User: The target is a bacterial cysteine-rich CPCC domain-containing protein.

Target sequence: MKYTCPCCGYKTLEEEPPGTFDICSICFWEDDNVQFDDPDYEGGANEESLRQYQKAFLMRHVNQKLPDNNERDPNWIPLFEK

Starting nanobody, numbered sequentially: QVQLVETGGGLVQPGGSLRLSCAASGFTFSKSPVGWARQVPGKGLEWVSYINRRGKQLYQDSVKGRFTISRDNAKSTVYLQMNSLKPEDTAVYYCATIKKSALFGIIFQSWGQGTQVTVSS

This is the structural model for those sequences.
Amino acid sequence: MKYTCPCCGYKTLEEEPPGTFDICSICFWEDDNVQFDDPDYEGGANEESLRQYQKAFLMRHVNQKLPDNNERDPNWIPLFEK
Amino acid sequence: QVQLVETGGGLVQPGGSLRLSCAASGFTFSKSPVGWARQVPGKGLEWVSYINRRGKQLYQDSVKGRFTISRDNAKSTVYLQMNSLKPEDTAVYYCATIKKSALFGIIFQSWGQGTQVTVSS
């Protein structure tokens, strides 16, 4: 069973987040619980904050099909979504 | 000064195995993500494998199940065990420190001189 990456929403993590330090195979986010709990915290396992990393990743892929061999969690929403 | 020295390359037959080693110095190895890249003849540099400071591993699809990355923080050394080698694996293999970017994926910051791996009959 794969678990949802907090950054990109794809089910890529081997253990249930947050705080596993697993590496997402799609966006390369490392599951740091400090950065999960505070999405604006910079300088954890990831240099950028979760919000910064997610924004940059999603903007890069706005006009592309995302990877086709992984399941996206239908309940996941990006941080800047209302 | 960051220094990375790769060893263990050589000539092997298809289906063979090699173990690469990378001795690291000049930085806090135990706190640094590290990995392996390769320069395949006629192609650009491509990422192979990556291990973070917690020991979590990631592999390029083409090597998954055949290659195993590991680290020994006491010896400041990263390893790449390569099994079931194919002619397509022929490349210069580099050990590197890693930075990741949402825009660019995996970025190699510092790397060694490389070690040649040749898979041929």
């Amino acid at each position: 069973m794969k678990y949802t990456c907090p950054c990109c929403g794809y089910k890529t993590l081997e253990e249930e987040p947050p705080g596993t330090f697993d590496i997402c195979s799609i966006c390369f986010w490392e599951d740091d619980n400090v950065q999960f709990d505070d999405p604006d915290y910079e300088g954890g396992a990831n240099e950028e904050s979760l919000r910064q990393y997610q924004k940059a990743f999603l903007m890069r892929h706005v006009n592309q099909k995302l990877p086709d061999n992984n399941e996206r969690d239908p309940n996941w929403i990006p941080l800047f979504e209302k | 000064q960051v220094q990375l020295v790769e060893t263990g390359g050589g000539l092997v037959q298809p289906g063979g195995s090699l173990r690469l080693s990378c001795a690291a110095s000049g930085f806090t190895f135990s706190k640094s993500p590290v990995g392996w890249a390769r320069q395949v003849p006629g192609k650009g540099l491509e990422w192979v494998s990556y291990i973070n400071r917690r020991g979590k591993q990631l592999y390029q699809d083409s090597v998954k199940g055949r290659f195993t990355i590991s680290r020994d923080n006491a010896k400041s050394t990263v390893y790449l065990q390569m099994n079931s080698l194919k002619p397509e694996d022929t490349a210069v293999y580099y050990c590197a420190t890693i930075k990741k970017s949402a825009l660019f994926g995996i970025i190699f910051q510092s790397w060694g001189q490389g070690t040649q791996v040749t898979v041929s009959s």

Reply: All structures and binding outcomes here are predictions, computed from models of the complex rather than measured.

User: Would K100I be a step backward for this binder?

Reply: Yes, predicted binding worsens. In CDR3, K100 lies against the target's F28 and E30, forming a salt bridge with E30 and a hydrogen bond to N46. Isoleucine keeps only the F28 contact, and the binder's Y50 and N52 each lose a hydrogen bond too. This acidic patch seems to need a positive partner.

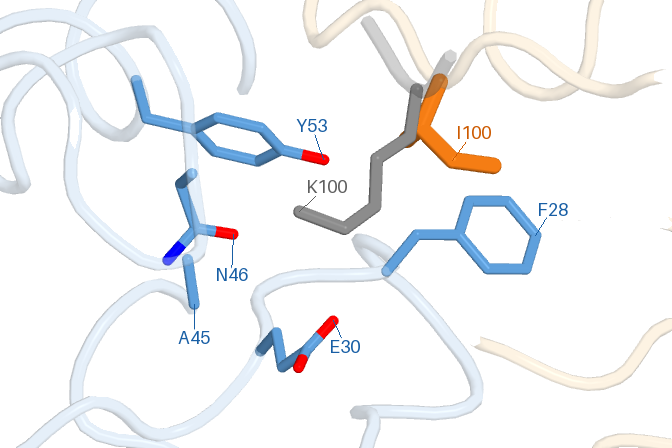
K100I beside target F28, E30 and N46, with the old side chain gray, the new one orange and target residues blue. These views use one predicted model apiece and draw its polar contacts as dashes; some don't hold up in repeat predictions, and the text doesn't count them.

User: Where does a variant with N52K, K99H and G105N stand against the baseline?

Reply: Far behind, in the prediction. N52 in CDR2 hydrogen-bonds to the target's E30 and F21 backbone, while K99 and G105 in CDR3 only graze the target. The variant has no reliable placement, and this trial alone cannot single out a cause.

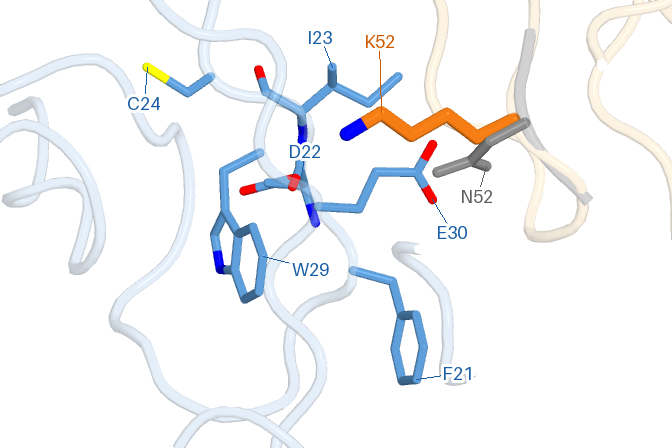
N52K near target F21, I23 and E30, with the variant laid onto the earlier design's pose.

User: How does K100L affect the favorability of binding?

Reply: It is predicted to fall sharply. Leucine loses the lysine's contacts with target F28, E30 and N46, making only a backbone hydrogen bond to E47. The binder shifts, pulling its L58 off target S25 and F28 and breaking its K56 salt bridge to E15.

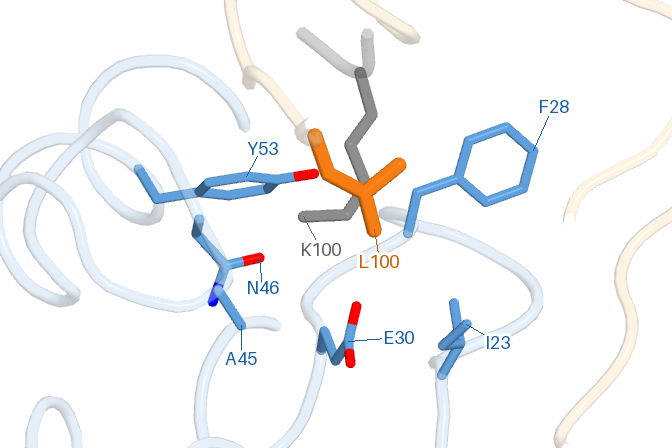
K100L near target F28, E30 and N46.

User: Is N52K alone beneficial, detrimental or neutral?

Reply: Strongly detrimental to predicted binding, with no dependable pose. The short asparagine fits against target I23 while bonding to both E30 and the F21 backbone. Lysine's charge might suit E30, but it is probably too long to reproduce that arrangement.

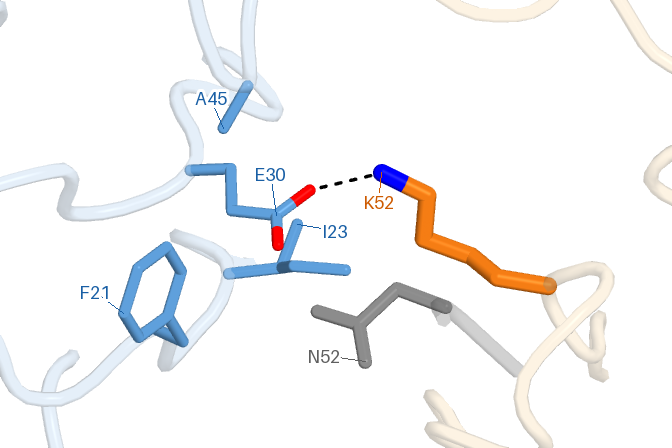
N52K near target F21, I23 and E30.

User: Is the combination of R54Q, L58Y and F104S better, worse or a tie?

Reply: Much worse, as modeled. In CDR2, R54 rests on target F21, and L58 covers I23, S25 and F28. F104 in CDR3 just brushes target R60. The variant finds no convincing placement, and the three effects cannot be separated.

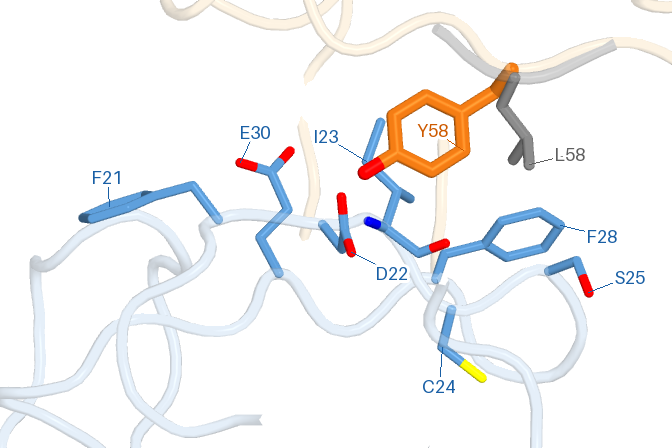
L58Y near target I23, S25 and F28, with the variant laid onto the earlier design's pose.

User: Would R54H set the binder back?

Reply: No, it is a predicted step forward and joins the baseline. Histidine rests on target F21 as arginine does, and the binder's K56 gains contact with D22. A compact ring may suit the aromatic F21 better than a long, flexible side chain.

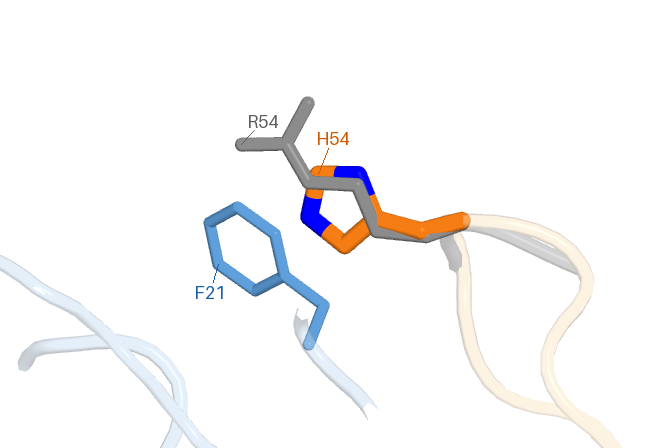
R54H beside target F21.

User: Where does Y50R stand relative to that baseline?

Reply: Far behind in predicted binding. Y50 in CDR2 lies against target I23, and arginine trades that contact for a salt bridge with E30. The charge pair apparently cannot replace a ring covering a hydrophobic side chain.

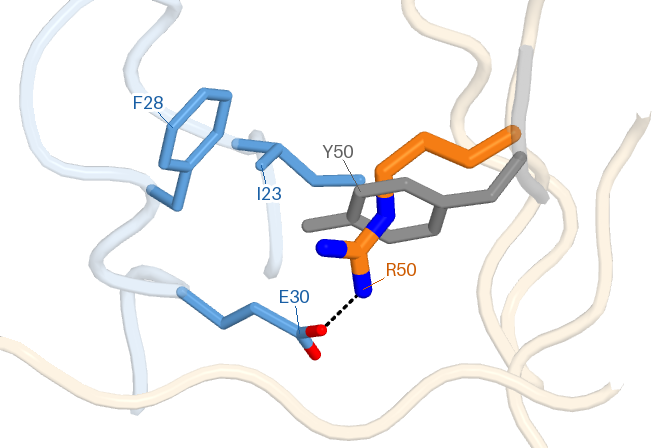
Y50R among target I23, F28 and E30.

User: What do G55N, K56R and A102P together do to binding?

Reply: It becomes more favorable in the prediction, and all three are kept. In CDR2, position 55 has no lasting target contact either way, while R56 retains the lysine's salt bridge to target E15 and its contacts with F21, D22 and I23. In CDR3, P102 meets the target's helical Y53, A56 and F57, as alanine does. Proline may stiffen the loop, but the contacts do not explain the gain, and no single change can be credited.

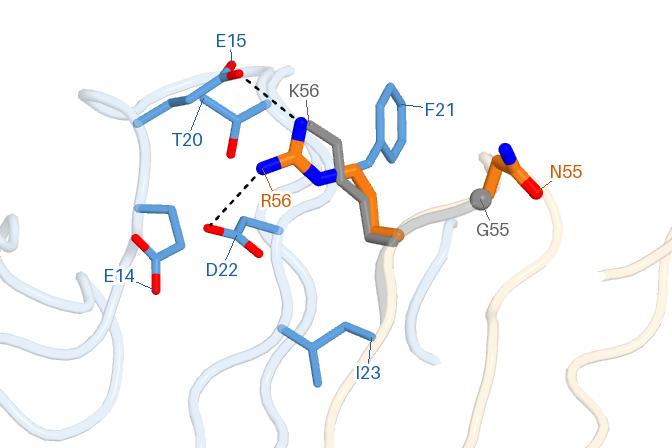
K56R and G55N near target E15, F21, D22 and I23.

User: How would you label K100I on this baseline?

Reply: Detrimental to computed binding. Isoleucine touches target F28 and Y53, but gives up the E30 salt bridge and hydrogen bonds to N46 and the F28 backbone. The added hydrophobic contact seems insufficient compensation.

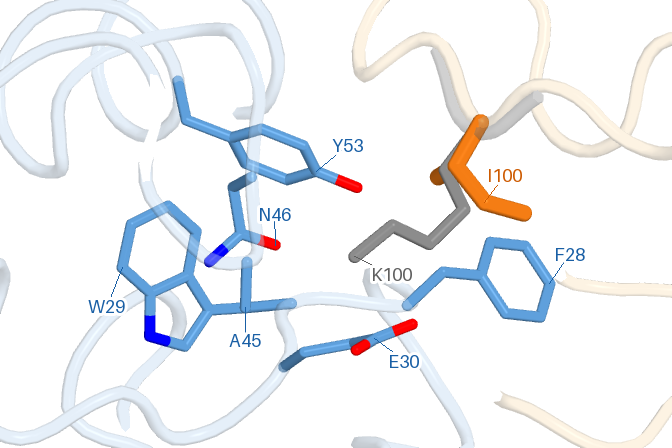
K100I among target F28, E30, N46 and Y53.

User: Is F104L better, worse or a tie?

Reply: A predicted tie, so the baseline stays. Neither side chain keeps steady contact with the target, which probably leaves little to gain or lose.

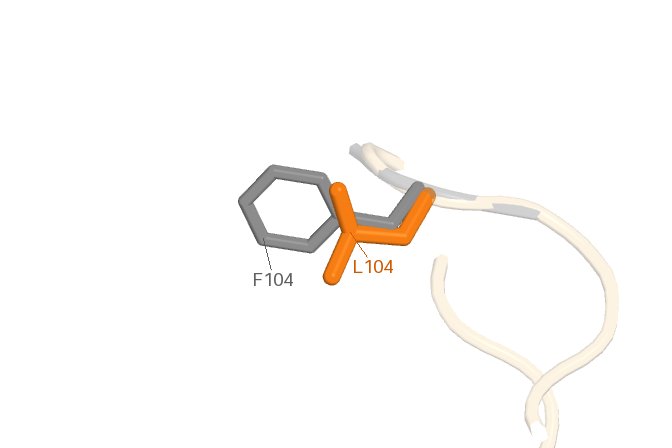
F104L, with no target residue close enough to be drawn.

User: Would L103F be a step backward?

Reply: No, predicted binding more or less stands still, and L103 stays. Both CDR3 residues touch target A56 and hydrogen-bond to R60 through their backbone. The ring adds contact with R60, to no evident benefit.

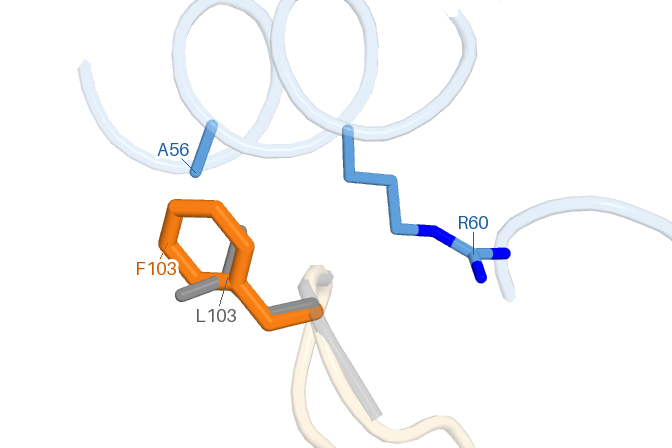
L103F beside target A56 and R60.

User: Where does L58F stand against the baseline?

Reply: Far behind, by prediction, with no credible pose. Leucine nestles among target I23, S25 and F28, where a larger, rigid ring may not fit. That could also explain the earlier loss involving L58Y.

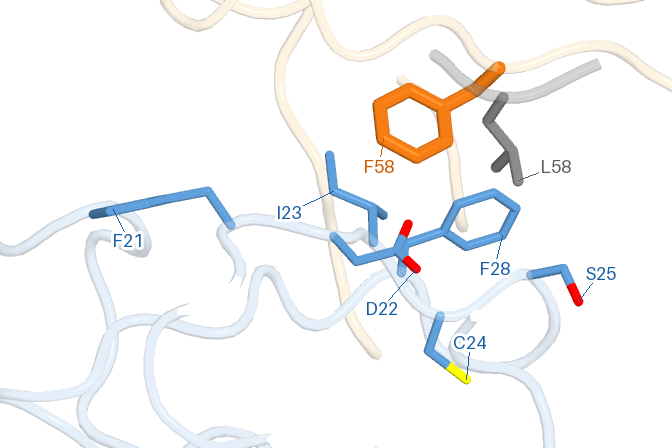
L58F near target I23, S25 and F28.

User: How is binding affected by P33R?

Reply: Its predicted favorability rises, and R33 enters the baseline. Proline at this CDR1 position has no steady target contact. Arginine reaches across to form salt bridges with target E30 and E47 and a hydrogen bond to the A45 backbone. Meanwhile, the binder's K100 and K99 lose their bridges to those glutamates, and its W47 leaves F28. One arginine appears to serve the acidic patch better than the two lysines.

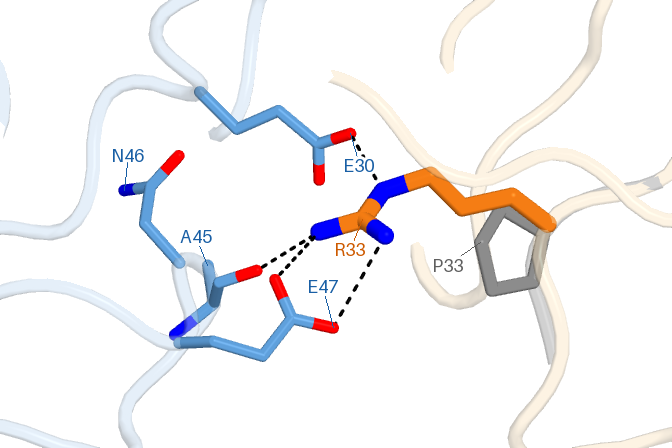
P33R among target E30, A45 and E47.

User: What label fits Q57T, K100I and F108L together?

Reply: Neutral for predicted binding, so none is kept. Binder position 57 only skims target I23, and 108 has no steady contact. I100 touches target F28 and Y53 but lacks the lysine's hydrogen bonds, while the binder's R33 loses its bridge to E47 and Y50 its bond to E30. K100 may matter less now that R33 pairs with E30, though the accompanying changes leave that uncertain.

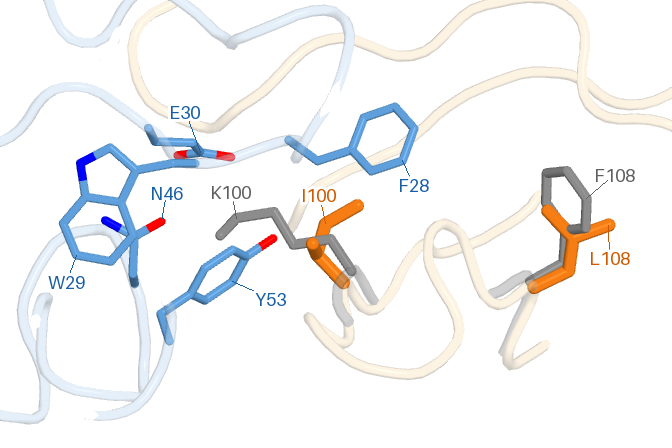
K100I and F108L, with target F28, E30, N46 and Y53.

User: Are K100I, I106V and Q109E together better, worse or a tie?

Reply: A tie in the prediction, leaving the baseline as it is. In CDR3, V106 preserves the isoleucine's contact with target F28, and position 109 has no lasting contact. I100 makes the same trade as before, with the same losses at R33 and Y50, while the binder's W47 and Y50 gain contact with F28. This again suggests that R33 makes the charge at 100 dispensable.

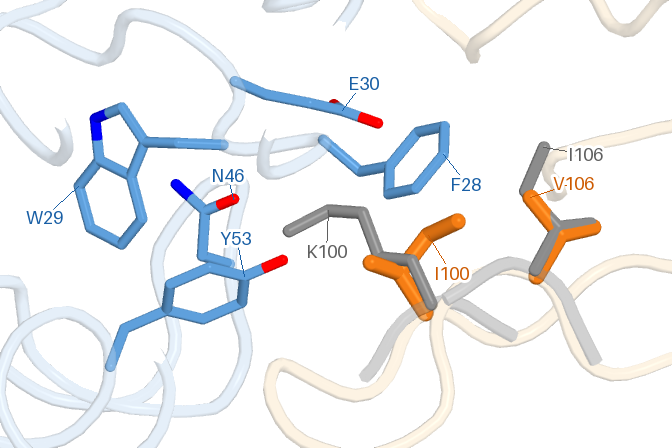
K100I and I106V, with target F28, E30, N46 and Y53.

User: Would G105Y be a step backward?

Reply: Yes, modeled binding worsens. Like glycine, tyrosine only grazes target F28, but the neighboring contacts rearrange. The binder's F104 moves onto target C27, Y53 and A56, while P102 loses A56 and F57, and L103 loses A56. Glycine probably permits a loop shape that seats those two on the helix.

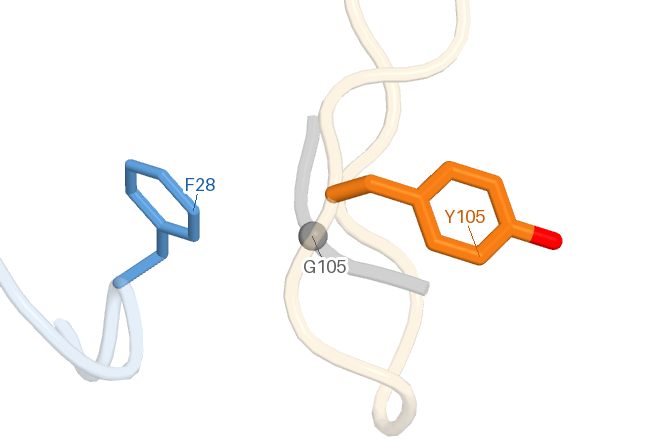
G105Y near target F28.

User: Which design is best overall?

Reply: The one carrying P33R, R54H, G55N, K56R and A102P. It is predicted to bind far better than the start, with a confidently modeled interface.

Final sequence: QVQLVETGGGLVQPGGSLRLSCAASGFTFSKSRVGWARQVPGKGLEWVSYINRHNRQLYQDSVKGRFTISRDNAKSTVYLQMNSLKPEDTAVYYCATIKKSPLFGIIFQSWGQGTQVTVSS

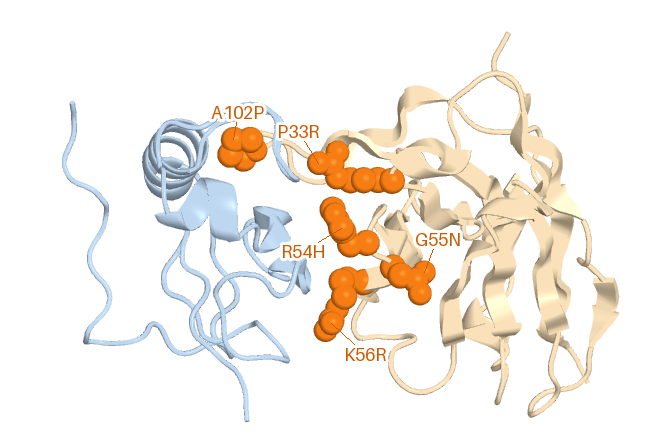
The final complex, with the target pale blue, the binder pale orange and side chains that differ from the start as orange spheres.

User: What does this target want from a binder?

Reply: The predictions favor positive charge at its acidic patches: binder R33 facing E30 and E47, and R56 facing E15 and D22. K100 adds hydrogen bonds and seems especially valuable when R33 is absent.

Along the target's strands, they favor a close fit: Y50 and L58 against I23, a short hydrogen-bonding N52 between F21 and E30, H54 on F21, and an aliphatic residue at 106 against F28. At the target's helix, they favor hydrophobic P102 and L103, with a flexible G105 nearby. Positions 103 and 104 accept either leucine or phenylalanine.

They disfavor aromatic rings at binder positions 58 and 105, stripping the charge from 100 without another positive partner for E30, and long basic side chains at 50 or 52, even with E30 close by.